# Mutating a minibinder against a Streptosporangiales Ig-like domain-containing protein

Target, an Ig-like domain-containing protein from Streptosporangiales (possibly one domain of it): MSKILFAAVVCVAATTPPMAAHAAQTVLTCRISTAAGQPVTFTPAVGFLPRTVTAQGTLVLTGCSSTAPAAANLRSGRLTVHGTGRAFCTGVQNIRGKGHITWYGADGGEAGVSTLRPALSQVRSHNPGDMLLSGTITKGPLAGARTAGSATPTSDVSTCATRGITGVHGAGTMTFSL

Starting 65-residue minibinder: DDIENDPEFLSYSPEQQETLRKDKEFMQSDEFRRLYDSPGGKEAFFFLQFMPKFGFREVYKSLFQ

Computed backbone of the complex, before any changes:
């Protein structure tokens, strides 16, 4: 096989530099929200100064659309999360936690359970909602995937520095990339 | 909560402490509530959670004038 033929194959790949091979590809996108009456709760309340807070929530994943066969039967889901960290009104540090996604297929039948491990923060501030949704799938469907969430509160959080925040509702998008 | 006796607050420099006092006072003010309730105010609040933990008052106000 001549080196010219290998160079032509490499040139086709080089028109899209190896950075595409380095980047994970989104294989599933879902809408995500808290259900009515089921906010993400914080114990103790998130307040102005950093303190150790436990967060717990149950979120629903809906409208999941896939671009890969491995995700084709993941149409909706129910995510439970538990986490602890140093949280305050303008940030969060040292997040530890775990989540579980029960998946459902097109017929509503269970399609497996994934384990989500949120990304850990050392000392940096992060958006608390995004930290609970961002991480790695370590077991079950989509194992090895990185997750990214982007959620906006749908409840009032402006009283954080006064009464504190014991719960938050939110909605957004969660993506899974391999 | 009174932040003046909190060990976390006491661990900051005097300059950081003063900045936090102003940030806390601002977040409790009617001015903050009006800005938060204005168009774009909630989004600005959540965008700034990626900013440094000190100086929230100055940065948040700057987004509106």
């Amino acid at each position: 096989m001549s080196k010219i033929l290998f160079a032509a194959v490499v040139c086709v790949a080089a028109t899209t530099p190896p950075m595409a091979a380095h980047a994970a590809q989104t294989v599933l996108t879902c809408r995500i929200s808290t259900a009515a009456g089921q906010p993400v709760t914080f114990t103790p309340a998130v307040g102005f100064l950093p303190r150790t807070v436990t967060a717990q929530g149950t979120l629903v994943l809906t409208g999941c659309s896939s671009t890969a066969p491995a995700a084709a039967n993941l149409r909706s889901g129910r995510l439970t999360v538990h986490g602890t960290g140093r949280a305050f009104c303008t940030g969060v540090q040292n997040i530890r936690g775990k989540g579980h996604i029960t998946w459902y297929g097109a017929d509503g039948g269970e399609a497996g359970v994934s384990t989500l491990r949120p990304a850990l923060s050392q000392v940096r501030s992060h958006n608390p909602g995004d930290m609970l949704l961002s991480g790695t799938i370590t077991k079950g469907p989509l194992a090895g995937a990185r997750t990214a969430g982007s959620a906006t509160p749908t409840s009032d959080v402006s009283t954080c520095a006064t009464r504190g925040i014991t719960g938050v509702h939110g909605a957004g998008t969660m993506t899974f990339s391999l | 909560d009174d932040i003046e006796n909190d060990p976390e607050f006491l661990s900051y420099s005097p300059e950081q402490q003063e900045t936090l006092r102003k940030d806390k006072e601002f977040m409790q003010s009617d001015e903050f509530r009006r800005l938060y309730d204005s168009p774009g105010g909630k989004e600005a609040f959540f965008f700034l959670q990626f900013m440094p933990k000190f100086g929230f008052r100055e940065v948040y106000k700057s987004l509106f004038q």

The site consisted mostly of target loops, including F48 to P50, C89 to T90, R124 to N127 and S155 to S158. Strands supplied R86, F88, T152 and P153, and a helix supplied A161 and T162.

All structures here were predicted, and every outcome was computed from their interfaces rather than measured. Each candidate was compared with the template, the best design up to that point.

## 1. Positions 36 and 46

Y to N at position 36 and F to A at position 46 left predicted binding essentially unchanged. Binder Y36 had rested on target S158, and F46 on target P153 and V157. The smaller replacements only grazed the surface, while binder E43 gained contact with target T152. Neither ring appeared essential.

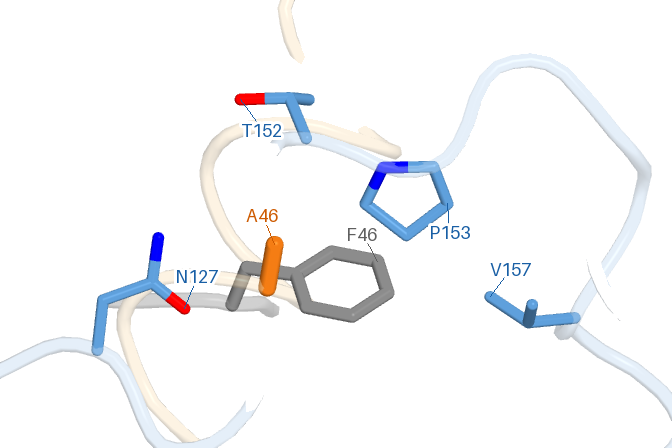
F to A at position 46 near target T152, P153 and V157, with the old side chain gray, the new one orange and target residues blue. Here and below, any dashes link polar atoms that lie close in one sampled model; the description keeps to bonds found in a majority of the models.

## 2. Positions 33 and 46

With R to Y at position 33 and F to Y at position 46, the candidate scored level with the template. Binder R33 had formed a salt bridge with target D156 and a hydrogen bond to S158; tyrosine simply lay against S158. Binder Y46 kept target P153 and exchanged V157 for T152. The salt bridge seemed dispensable, perhaps because water competes for surface charges.

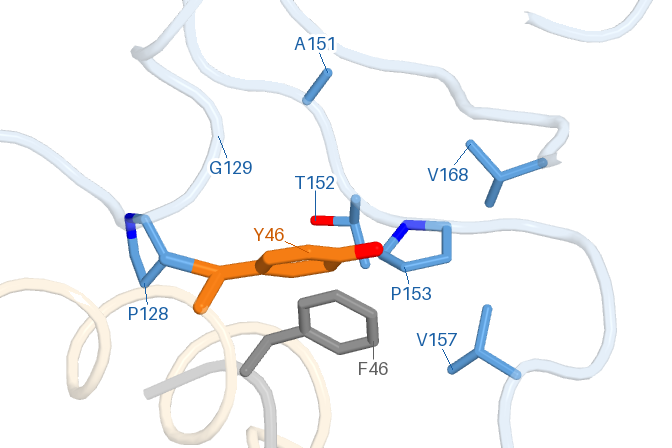
F to Y at position 46 beside target T152, P153 and V157.

## 3. Positions 1, 3, 12 and 36

D to P at position 1, I to F at 3, Y to D at 12 and Y to H at 36 reduced predicted binding. No reliable pose emerged. Binder I3 had fitted against target F48 and L49, where a rigid ring might sit poorly, but the cause could not be isolated.

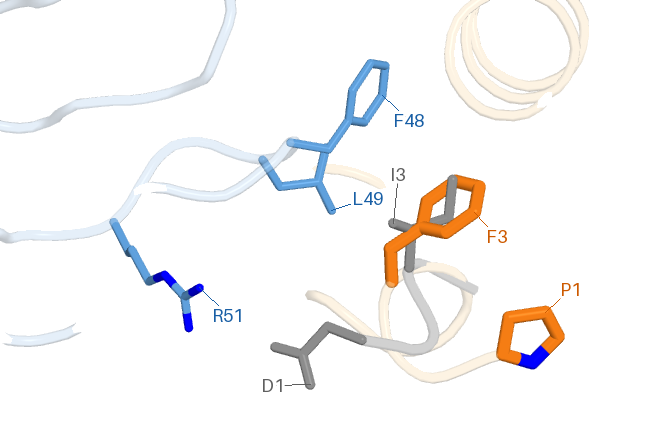
I to F at position 3 and D to P at position 1, with target F48, L49 and R51.

## 4. Positions 6 and 49

Predicted affinity decreased with D to G at position 6 and Q to E at position 49. The binder's placement became uncertain. Its D6 had touched target L49, and its Q49 had skimmed the loops around target T90 and N127. Glycine may have loosened the binder's loop, or the added charge may have been unwelcome.

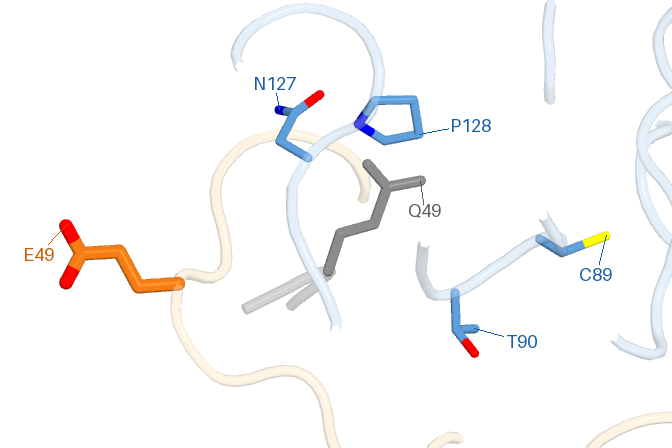
Q to E at position 49, laid onto the earlier pose, near target C89, T90, N127 and P128.

## 5. Positions 24 and 49

The candidate carrying K to M at position 24 and Q to Y at position 49 scored below the template. Binder K24 had leaned on target F48, which methionine could plausibly also do. With no dependable pose to inspect, crowding by tyrosine at 49 remained a conjecture.

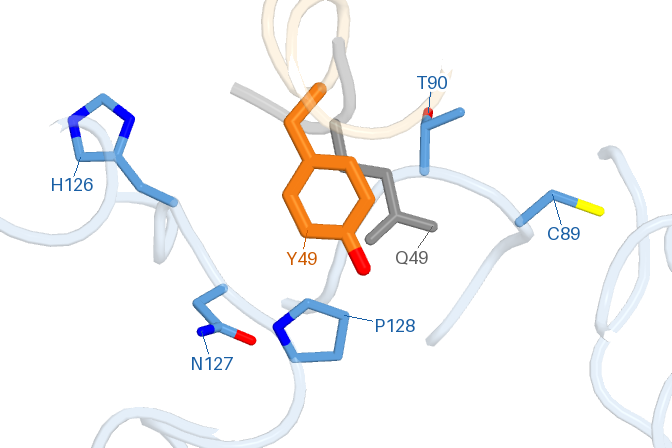
Q to Y at position 49 near target C89, T90, H126 and N127.

## 6. Positions 8, 20, 32 and 36

E to L at position 8, L to F at 20, F to W at 32 and Y to F at 36 made little difference to predicted binding. Binder L8 kept target P50 but lacked glutamate's salt bridge to R86. Binder F20 reached target L49 as well as F48, W32 stayed on S158, and F36 moved to V157. Elsewhere, hydrogen bonds formed to the backbone of target A161 and T162, while binder I3 lost F48. Gains and losses may have cancelled.

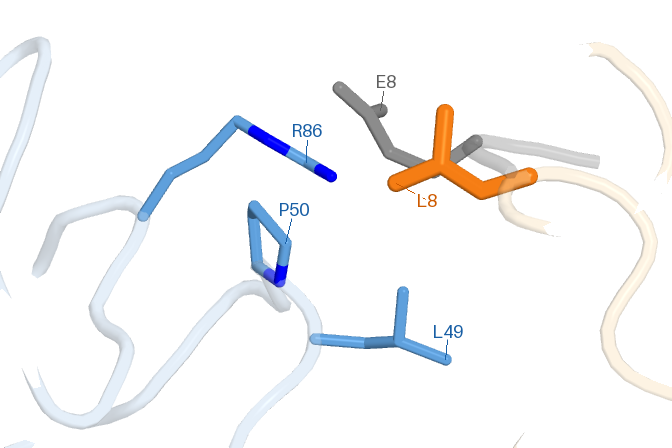
E to L at position 8 with target L49, P50 and R86.

## 7. Positions 12, 23, 27 and 42

Predicted affinity held roughly steady after Y to V at position 12, D to I at 23, M to W at 27 and K to L at 42. In a shifted pose, binder I23 retained target F48, whereas W27 left it and lay against C89, C160 and A161. Binder V12 and L42 had no stable contacts, and K53 lost target F88. The extra hydrophobicity brought no net benefit.

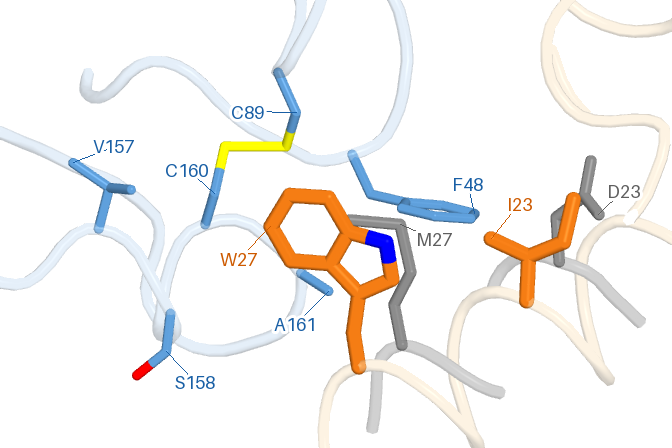
M to W at position 27 and D to I at position 23, with target F48, C89, C160 and A161.

## 8. Positions 47 and 53

F to R at position 47 and K to L at position 53 improved predicted binding. The pose shifted, and binder L53 touched target P50 in addition to F88, which lysine had already reached. Leucine plausibly suited these nonpolar rings because it brought no charge to bury. Neither residue at 47 made steady target contact, although an indirect contribution was possible. This candidate became the template.

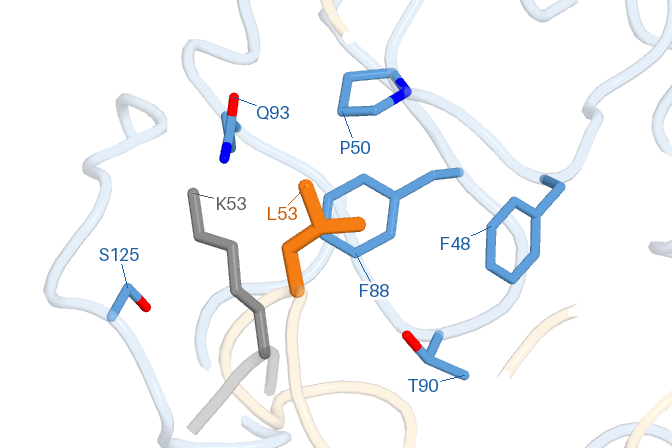
K to L at position 53 near target F48, P50 and F88.

## 9. Positions 23 and 53

D to E at position 23 with L to F at position 53 scored below the new template. Binder E23 still met target F48, but F53 lost both P50 and F88 as the pose moved. New contacts with target C89, G91 and V92 evidently did not compensate. The result suggested that position 53 needed leucine's shape as well as its hydrophobicity.

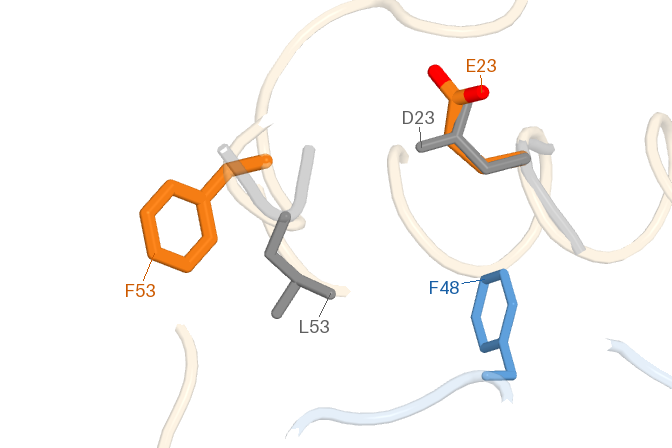
L to F at position 53 and D to E at position 23, with target F48 and the old binder laid onto the new pose.

## 10. Positions 33 and 50

R to P at position 33 and F to L at position 50 left predicted binding about the same. Proline touched target S158 without arginine's polar bonds, and leucine gave up phenylalanine's contact with target P128. The binder repositioned, and its Q28 hydrogen-bonded to the backbone of target A161, possibly offsetting those losses.

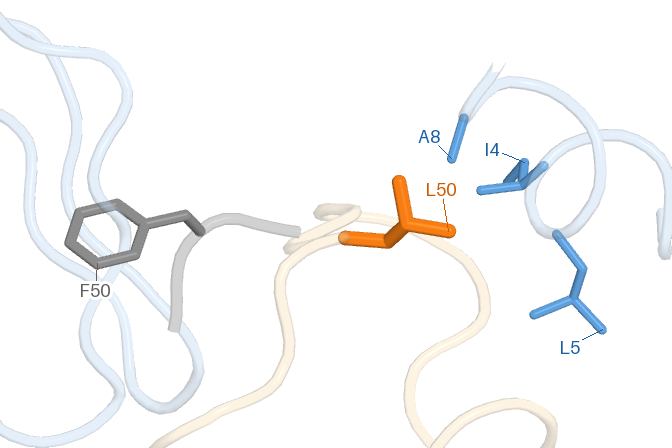
F to L at position 50, with target I4, L5 and A8 and the old binder laid onto the new pose.

## 11. Positions 27 and 51

After M to F at position 27 and M to I at position 51, predicted affinity was largely unaltered. Binder F27 gained target T90 and C160, and I51 reached H126. In the altered pose, however, binder positions 20, 23 and 27 all left target F48. Like tryptophan before it, phenylalanine at 27 accompanied a trade of contacts with no advantage.

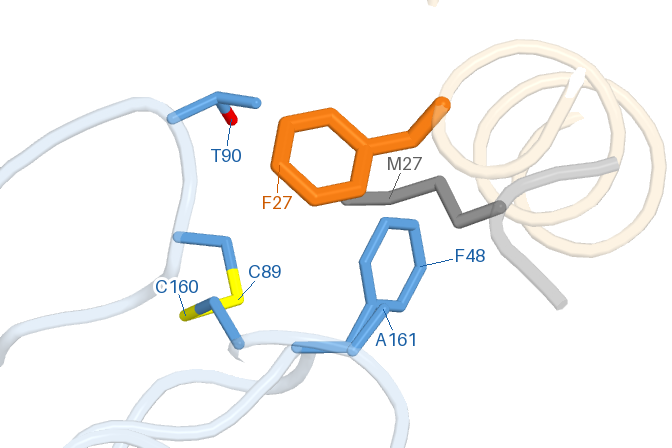
M to F at position 27 among target F48, C89, T90, C160 and A161.

## 12. Positions 24 and 33

K to L at position 24 and R to Q at position 33 increased predicted affinity. Binder L24 replaced lysine against target F48, probably a better match for the aromatic ring. Binder Q33 kept the hydrogen bond to target S158 without the D156 salt bridge, and Q28 gained a hydrogen bond to the backbone of A161. Both mutations entered the template, their separate shares unknown.

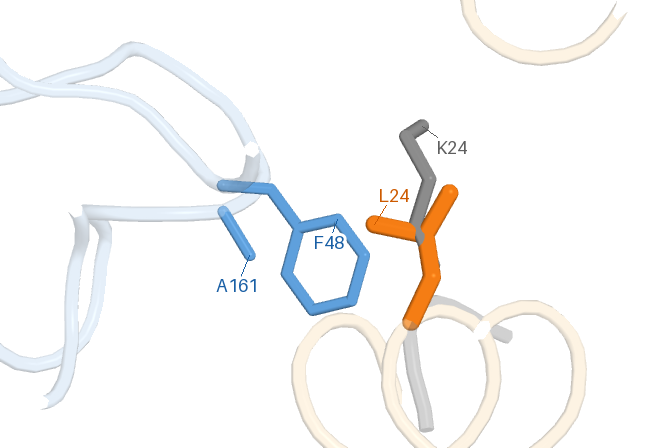
K to L at position 24 with target F48 and A161.

## 13. Positions 12, 28, 46 and 50

Y to I at position 12, Q to N at 28, F to W at 46 and F to I at 50 sharply reduced predicted binding. The shorter binder N28 lost target A161 and its backbone hydrogen bond. Binder I50 lost target V123, and I12 made no lasting contact. Binder W46 spread across target N127, P128, P153 and V157 and hydrogen-bonded to the backbone of A151, yet that broader footprint did not rescue the candidate.

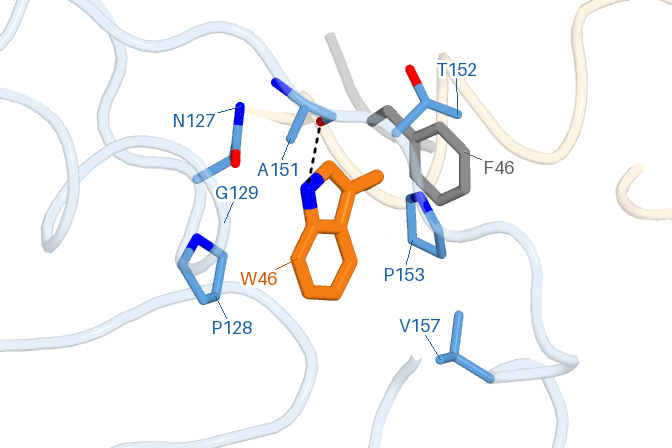
F to W at position 46 among target N127, P128, A151, P153 and V157.

## 14. Positions 24 and 49

Predicted affinity decreased with L to M at position 24 and Q to R at position 49. Binder M24 stayed on target F48. Binder R49, unlike the barely engaged glutamine, touched target G129 and formed a backbone hydrogen bond with G91, while Y36 lost V157. The contacts did not clearly explain the decline.

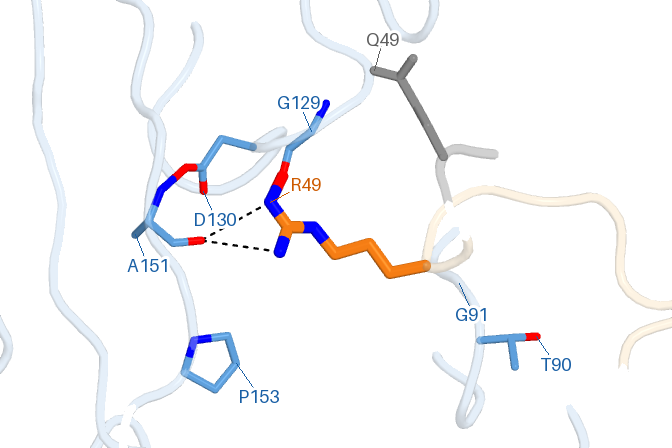
Q to R at position 49 near target T90, G91 and G129, with the old binder laid onto the new pose.

## 15. Positions 1, 46, 49 and 51

With D to V at position 1, F to T at 46, Q to P at 49 and M to L at 51, the candidate scored above the template. Binder V1 gained target T162, T46 retained P153, and L51 settled onto T90. Binder P49 only brushed the target but may have stiffened its own loop. Hydrogen bonds appeared from binder K42 to the backbone of target P153, and from the backbone of binder P52 to target T90. All four mutations were carried forward, with none individually credited.

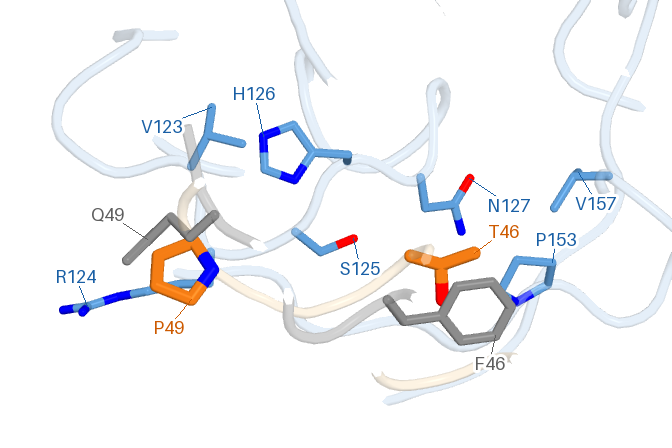
F to T at position 46 and Q to P at position 49, with target R124, H126, P153 and V157.

## The resulting design

Candidate 15, which also carried the mutations of candidates 8 and 12, was best overall. It scored far above the starting design, with a confidently predicted interface.

Final sequence: VDIENDPEFLSYSPEQQETLRKDLEFMQSDEFQRLYDSPGGKEAFTRLPFLPLFGFREVYKSLFQ

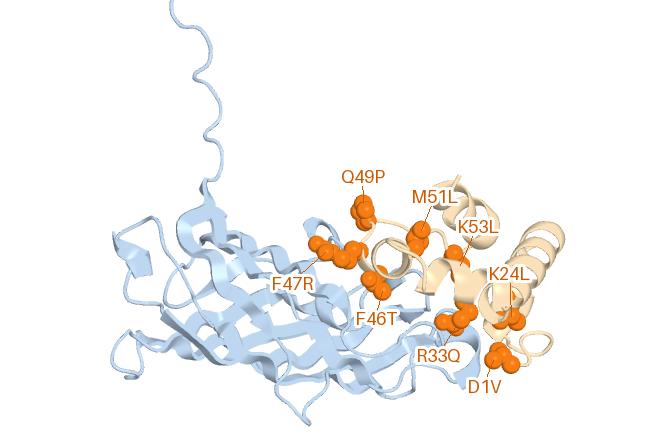
The final complex, with the target pale blue, the binder pale orange and side chains that differ from the start as orange spheres.

## What the predictions favored

The predictions favored aliphatic side chains on the target's nonpolar patches: binder I3, L20, L24 and M27 around target F48, L53 against P50 and F88, and L51 on T90. Glutamine suited binder positions 28 and 33, where it hydrogen-bonded to the backbone of target A161 and to S158. A small residue sufficed at binder position 46 over target P153, and proline was accommodated at 49.

Candidates with glutamate, tyrosine or arginine at binder position 49, methionine at 24, phenylalanine at 53 or asparagine at 28 scored below their templates. Larger rings at 27 or 46 brought no predicted gain. Because every mutation had companions, these remained inferences from combinations.